# Substitutions in a nanobody against an Acidisoma DUF2218 protein

The surface covered by this nanobody is a mostly helical patch on a DUF2218 domain-containing protein from Acidisoma, where arginines and histidines lie among phenylalanines.

Target sequence: MTETVLTIAAGAEARWPTAMPARYMGQLCKHFAHRLRVTLNEKDGSIDFDTGRCVLQAESDVLVMRVEAVSEAELPRLQRVVLSHLQRFAFREMTEADLAAIAWVKA

Starting nanobody: EVQLVESGGGLVQPGRSLTLSCAASGSTSSNGWAGWYRQAPGKQRELVAAILEDTPDYADSVKGRFTISRDNAKNSIYLQMNSLRPEDTALYYCARDSEINWDEQYWGQGTQVTVSS

Modelled complex:
């Protein structure tokens, strides 16, 4: 079994208020589990992308999303992938404009 | 490369039904996200129905009237539209996530639905 080791050089975190953080965390992880290495527990999860990873936490009324990437240049692509999928799963709660307004805080 | 082609649109009277089809040419995910958007004149494009794996979800404006379904053998996504109303008049597009290029999405060119007395 060959393990790919990534050196993370950039990261950012976003917090999205929702009454259903565990549901959307589950949808994100389940969607990618057929193609990528994924962990999923009751209150946290992770998705290992080719150039980074997404770490998720389902707090009481907030979905916390941390995206980490091998470079500053790659970070926006991974952020876009996570957010675009979230918007499609949560389209009843947010428009594309609402999702684009989510603030990422560098870590 | 994947191309999506919508069909099944037309002019119908209020209260009638239409079935839209979205056929994909090329490799697509059998369990991936797929959705139907619509754009009426002068309005923003909106997602009205989506399916992830075998679980559908709907915008409130169409819930109970529209049904999305997937037929993996035909590599197609359908939208059954019942009890059509004039406000359903729009250009309808399908969209599908790529299984191979997970950060990409494919779009059709759209099929027109017009509901008028």
């Amino acid at each position: 079994m060959t393990e790919t080791v990534l050196t993370i050089a950039a990261g950012a975190e976003a917090r999205w208020p929702t009454a259903m953080p565990a549901r959307y965390m589950g949808q994100l992880c389940k969607h990618f589990a057929h193609r990528l290495r994924v962990t999923l527990n009751e209150k946290d999860g992770s998705i290992d992308f080719d150039t980074g990873r997404c770490v998720l936490q389902a707090e009481s009324d907030v979905l916390v999303m941390r995206v980490e990437a091998v470079s500053e240049a790659e970070l926006p692509r991974l952020q876009r992938v996570v957010l675009s999928h979230l918007q499609r799963f949560a389209f009843r709660e947010m428009t594309e404009a609402d999702l684009a307004a989510i603030a990422w805080v560098k870590a | 490369e994947v191309q999506l082609v919508e069909s099944g649109g037309g002019l119908v009277q209020p209260g009638r039904s239409l079935t839209l089809s979205c056929a994909a040419s090329g490799s697509t995910s059998s369990n991936g996200w797929a959705g139907w958007y619509r754009q009426a004149p002068g309005k923003q494009r909106e997602l009205v129905a989506a399916i992830l794996e075998d679980t559908p979800d709907y915008a409130d404006s169409v819930k109970g009237r529209f049904t999305i379904s997937r037929d993996n053998a035909k590599n197609s996504i359908y939208l059954q539209m019942n009890s059509l109303r004039p406000e359903d008049t729009a250009l309808y597009y399908c969209a599908r996530d790529s299984e191979i290029n997970w950060d990409e999405q494919y779009w059709g060119q759209g099929t027109q639905v017009t509901v008028s007395s």

All structures and outcomes are model predictions, so experiments might show otherwise. Numbering is sequential along each chain and follows no antibody scheme. Each step alters the binder, starting from the best variant so far, called the working design.

## 1. L52Y/D97Q

L52 in CDR2 rests against target Q27 and F89, while D97 in CDR3 hydrogen-bonds to target H85 and pairs with R88. The substitutions are predicted to leave the binder holding less tightly and are dropped. No reliable bound arrangement emerges, so contacts cannot explain the loss.

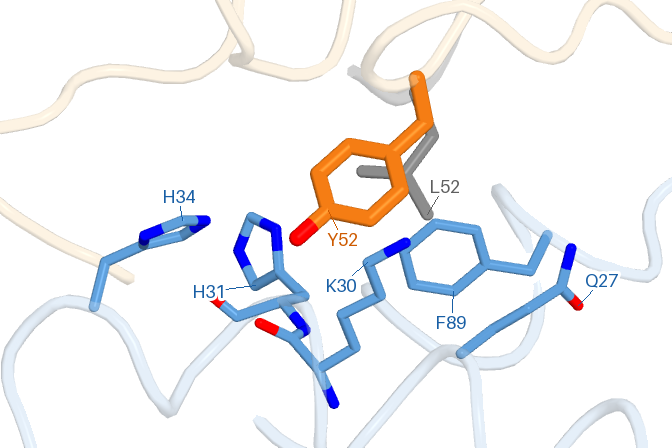
L52Y near target Q27, K30, H31, H34 and F89, with the old side chain gray, the new one orange and target residues blue. These views use one predicted model apiece and draw its polar contacts as dashes; the text goes by what most predictions agree on, which may be fewer bonds.

## 2. W33Q/Y58D

W33 in CDR1 lies against target R88 and F89, and Y58 in CDR2 grazes target F91 and R92. With both replaced, the binder is predicted to underperform the working design. Q33 hydrogen-bonds to target R88 but loses F89, and D58 forms a salt bridge with target R92. These polar contacts may not repay the lost aromatic packing.

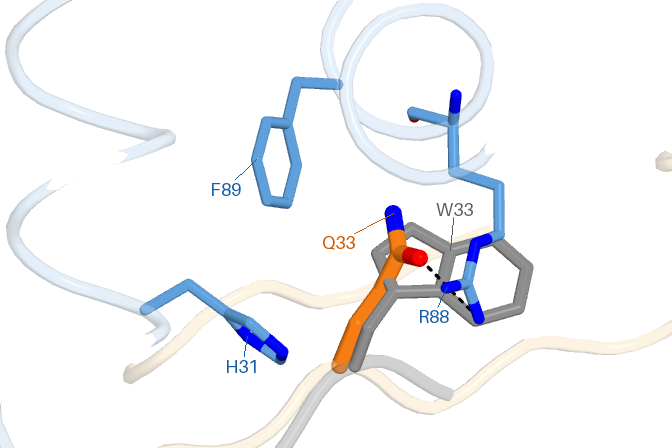
W33Q with target H31, R88 and F89.

## 3. L52F/W102N

L52 touches target Q27 and F89, while W102 in CDR3 spans target F32, F49, D50, R77, L78 and V81. Relative to the working design, this variant is predicted to bind better, and it is carried forward. F52 adds target K30 and H31. N102 keeps target F32 and V81 and hydrogen-bonds to R35. The phenyl ring's wider reach may help, though neither substitution is isolated.

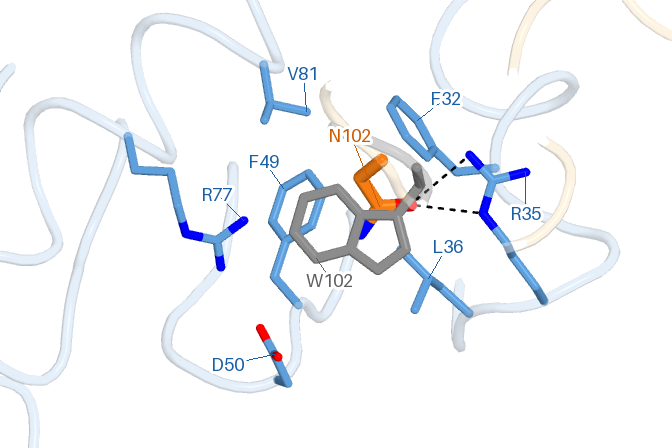
W102N among target F32, R35, F49, R77 and V81.

## 4. D97P/N102W

D97 now contacts target H31 and pairs with R88, and N102 meets target F32, R35 and V81. The pair is expected to tighten binding and joins the working design. P97 sits against target H31 and R88, and the restored W102 covers target F32, R35, L36 and V81. Added nonpolar contact may outweigh the salt bridges lost at binder positions 57, 97 and 103.

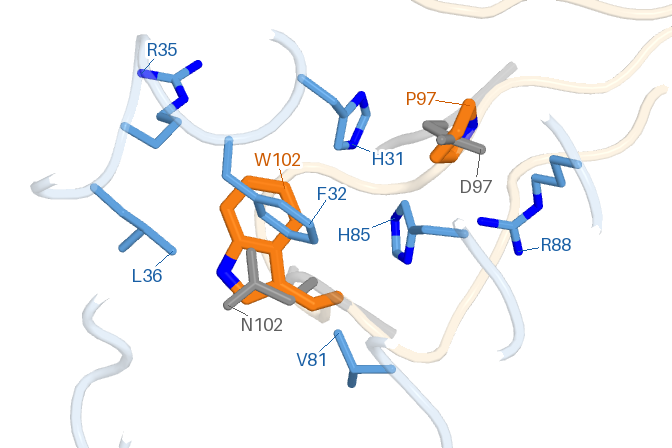
D97P/N102W with target H31, F32, R35, L36, V81 and R88.

## 5. W33Y/Y58T

W33 contacts target F89 and R88, hydrogen-bonding to the latter's backbone, while Y58 skims target F91 and R92. With these substitutions, the binder is expected to trail the working design. Y33 preserves the tryptophan's contacts and T58 gains a backbone hydrogen bond to target R92, but binder P97 and Q105 each lose an interaction with target R88. The smaller ring may support that arginine less well.

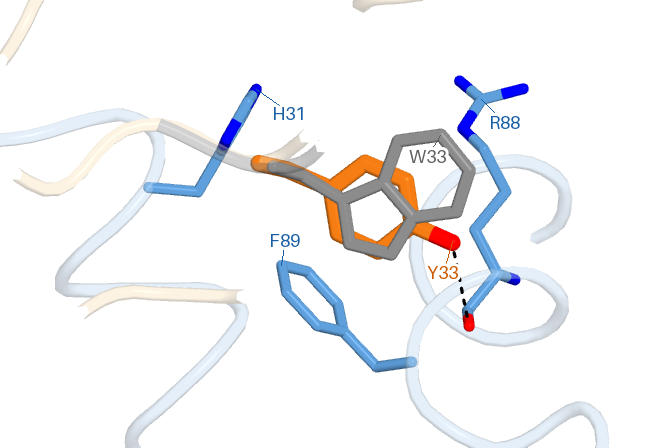
W33Y with target H31, R88 and F89.

## 6. W102S

W102 covers target F32, R35, L36 and V81. The serine variant is predicted to bind about as well as the working design, which is retained. S102 hardly reaches the target, but binder I100, N101 and D103 gain contacts with target R35, R77 and R80, respectively, suggesting that the loop compensates.

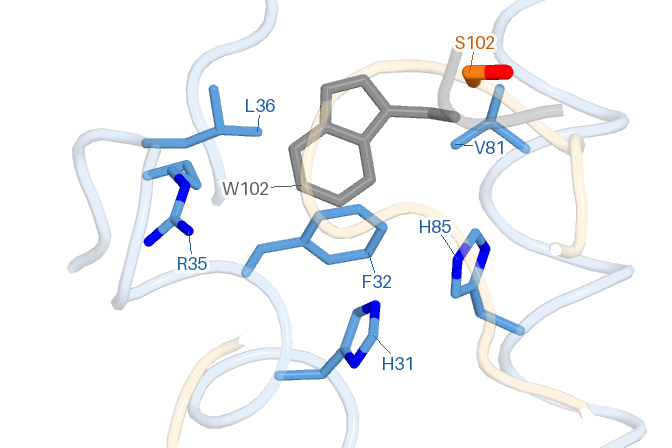
W102S with target F32, R35, L36, V81 and H85.

## 7. Q105L

Q105 in CDR3 lies along target R88 and hydrogen-bonds to it. Leucine here loosens the modelled binding. L105 still touches the arginine but cannot form that bond, and binder P97 also loses contact with it. A polar partner may help position target R88.

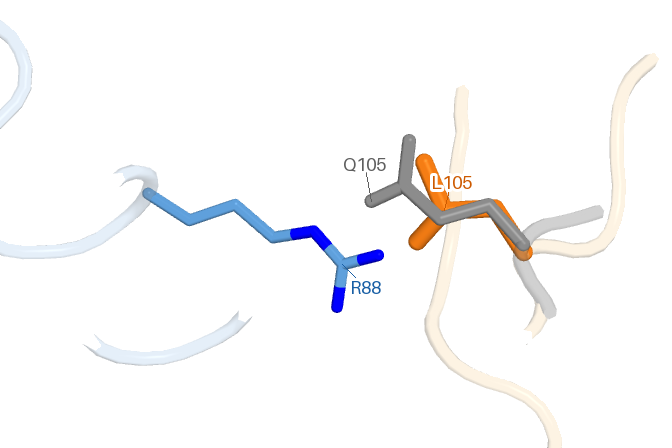
Q105L beside target R88.

## 8. F52I/E99W

F52 contacts target Q27, K30, H31 and F89, and E99 in CDR3 forms a salt bridge with target R35. With both substitutions, the binder is predicted to fall far behind the working design. I52 loses target K30, while W99 trades the charge pair for packing against target H34 and R35. Either loss could contribute.

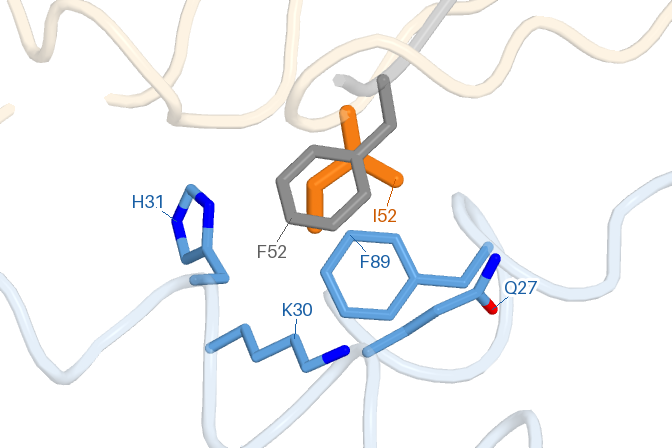
F52I with target Q27, K30, H31 and F89.

## 9. W33E/Y58V

W33 engages target R88 and F89, whereas Y58 only brushes target F91 and R92. Relative to the working design, this variant is expected to bind far worse. E33 touches both of the tryptophan's partners and forms a salt bridge with target R88, while V58 stays peripheral. Binder P97 and Q105 again lose interactions with that arginine. Complementary charge appears a poor replacement for the broad indole.

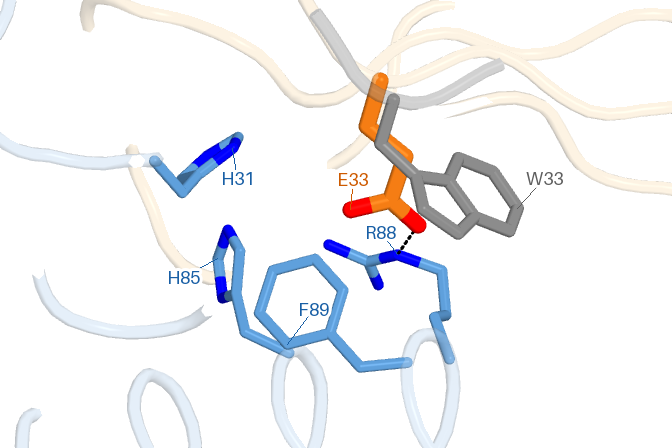
W33E with target H31, H85, R88 and F89.

## 10. W102H

W102 rests on target F32, R35, L36 and V81. Histidine leaves the computed binding about as tight and is not adopted. H102 keeps all these partners except R35, so a smaller ring seems sufficient.

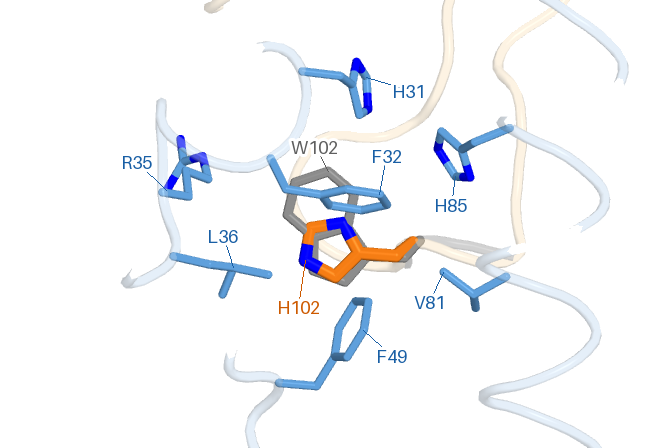
W102H with target F32, R35, L36 and V81.

## 11. E99D/W102Q

E99 pairs with target R35, which W102 also touches along with target F32, L36 and V81. With these substitutions, the binder is expected to underperform the working design. D99 scarcely reaches target R35, and Q102 contacts target F49 and V81. Since position 102 tolerates serine, the shorter acid's broken salt bridge is the likelier cause.

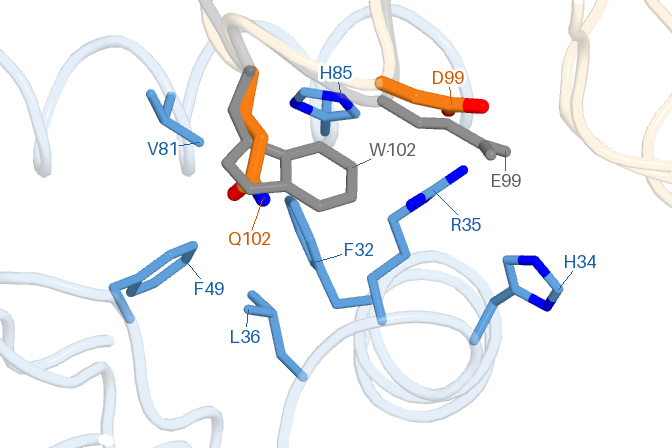
E99D/W102Q with target F32, H34, R35, F49 and V81.

## 12. A59G

A59 in CDR2 makes only glancing contact with target F91. The glycine variant is predicted to bind about the same, and the working design stands. G59 is similarly marginal, suggesting that the methyl group contributes little.

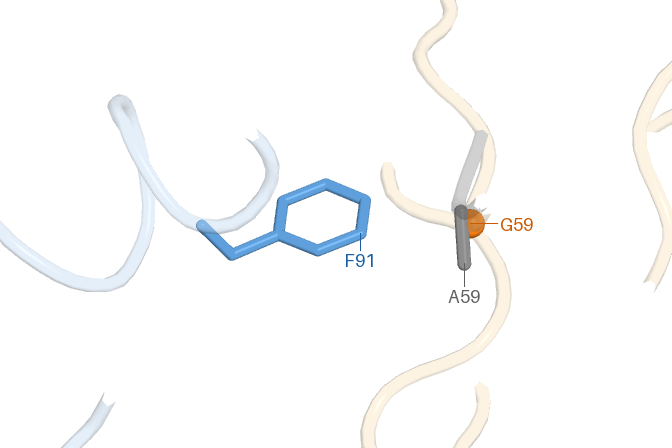
A59G beside target F91.

## 13. F52S/Y58F

F52 spans target Q27, K30, H31 and F89, while Y58 grazes target F91 and R92. The pair is expected to leave the binder holding far less tightly. S52 loses target K30 and H31, whereas F58 remains peripheral. The missing ring at 52 is the likely cause, despite a salt bridge gained between binder E53 and target K30.

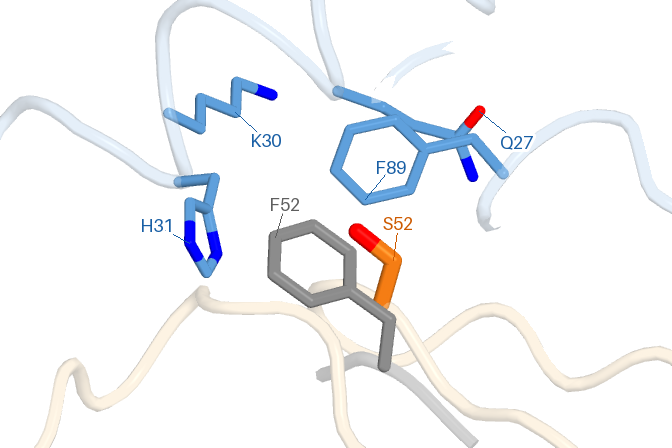
F52S with target Q27, K30, H31 and F89.

## 14. A59W/P97W

A59 skims target F91, and P97 contacts target H31 and R88. With both tryptophans, the binder is predicted to track the working design closely, and neither is kept. W59 lies against target F91 and R92, and W97 adds target S84 and H85. The contacts do not clearly explain why this extra packing brings no gain.

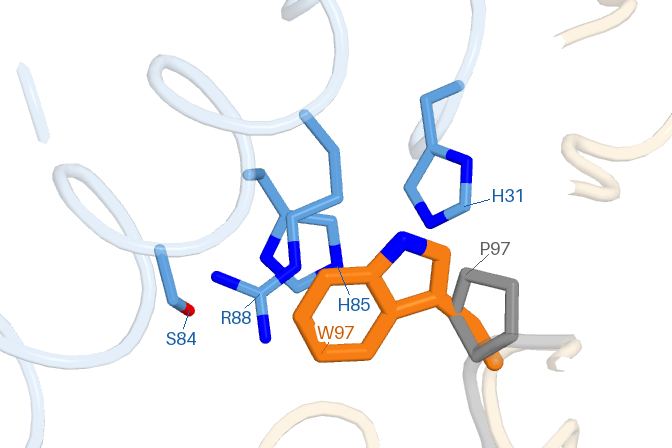
P97W with target H31, S84, H85 and R88.

## 15. F52Q/A59Y

F52 meets target Q27, K30, H31 and F89, and A59 brushes target F91. Relative to the working design, this variant has far weaker predicted binding. Q52 hydrogen-bonds to target Q27 but gives up K30 and H31, while Y59 settles against target F91. Hydrogen bonding apparently cannot replace the phenyl ring's packing.

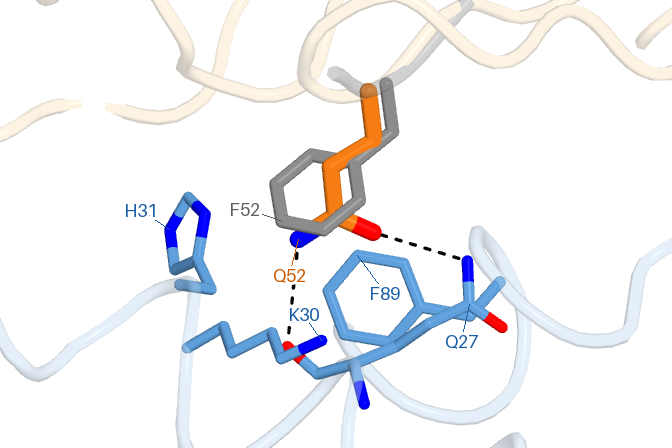
F52Q with target Q27, K30, H31 and F89.

## 16. S98N

S98 in CDR3 has no persistent target contact in the working design. Asparagine is predicted to tighten binding and is carried forward. N98 also lacks a steady partner, but binder S29 now reaches target H34, and binder W102 gains target H31 and a backbone hydrogen bond to H85. Binder F52 and P97 lose target Q27 and R88, respectively. The benefit may be indirect, through loop shape.

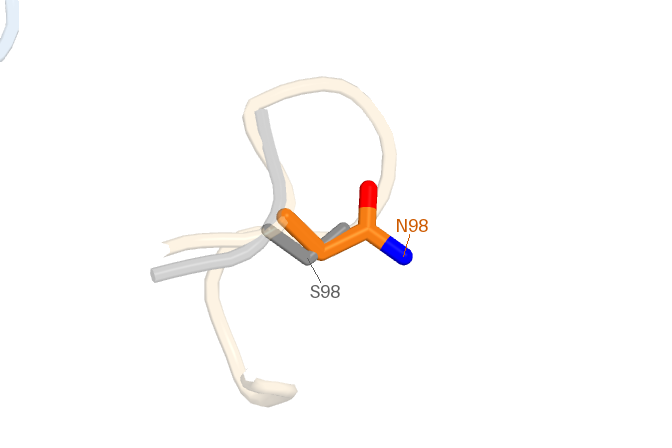
S98N, with no target residue near enough to be drawn.

## 17. F52V/Y58T

F52 now rests on target K30, H31 and F89, and Y58 grazes target F91 and R92. With this pair, the binder is expected to fall far short of the working design. V52 touches only target Q27 and F89, T58 stays peripheral, and binder W102 loses its bond to target H85. Valine is likely too short to fill the ring's place.

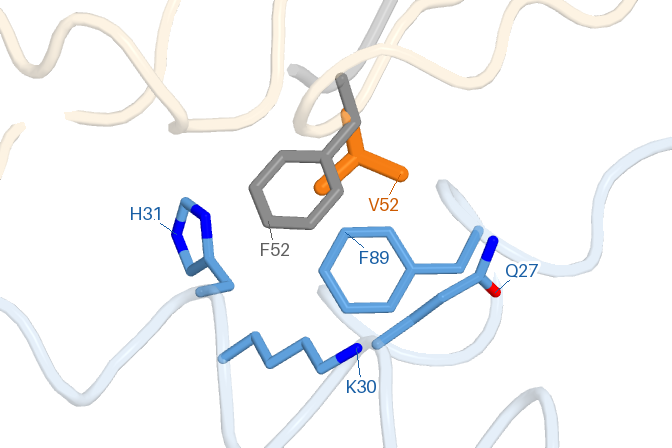
F52V with target Q27, K30, H31 and F89.

## The final design and what the target wants

The best design carries L52F/D97P/S98N and is predicted to bind far better than the start, with a confidently modelled interface.

Final nanobody: EVQLVESGGGLVQPGRSLTLSCAASGSTSSNGWAGWYRQAPGKQRELVAAIFEDTPDYADSVKGRFTISRDNAKNSIYLQMNSLRPEDTALYYCARPNEINWDEQYWGQGTQVTVSS

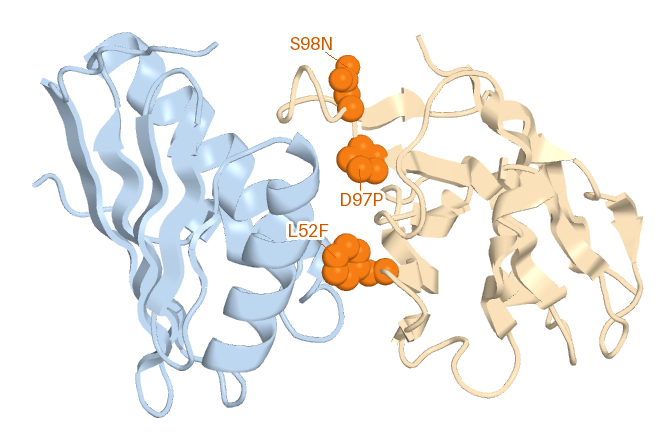
The final complex, with the target pale blue, the binder pale orange and side chains that differ from the start as orange spheres.

The predictions favor an aromatic core, with binder F52 against target K30, H31 and F89, and binder W33 against target R88 and F89. Around it, they favor acidic or polar partners for the target's arginines: binder E99 for R35, binder D57 and D60 for R92, and binder Q105 for R88. In CDR3, P97 and N98 belong to the best combination, possibly by shaping the loop. Binder W102 makes broad contact, yet serine or histidine serves about equally in the background tested, and position 59 also appears permissive.

The predictions disfavor smaller aliphatic or polar residues at binder position 52, replacing W33, shortening or removing the acid at 99, and leucine at 105. Only the last is isolated by a single substitution, and the rest are inferred from pairs. Above all, they argue against trading the aromatic core for extra hydrogen bonds or salt bridges.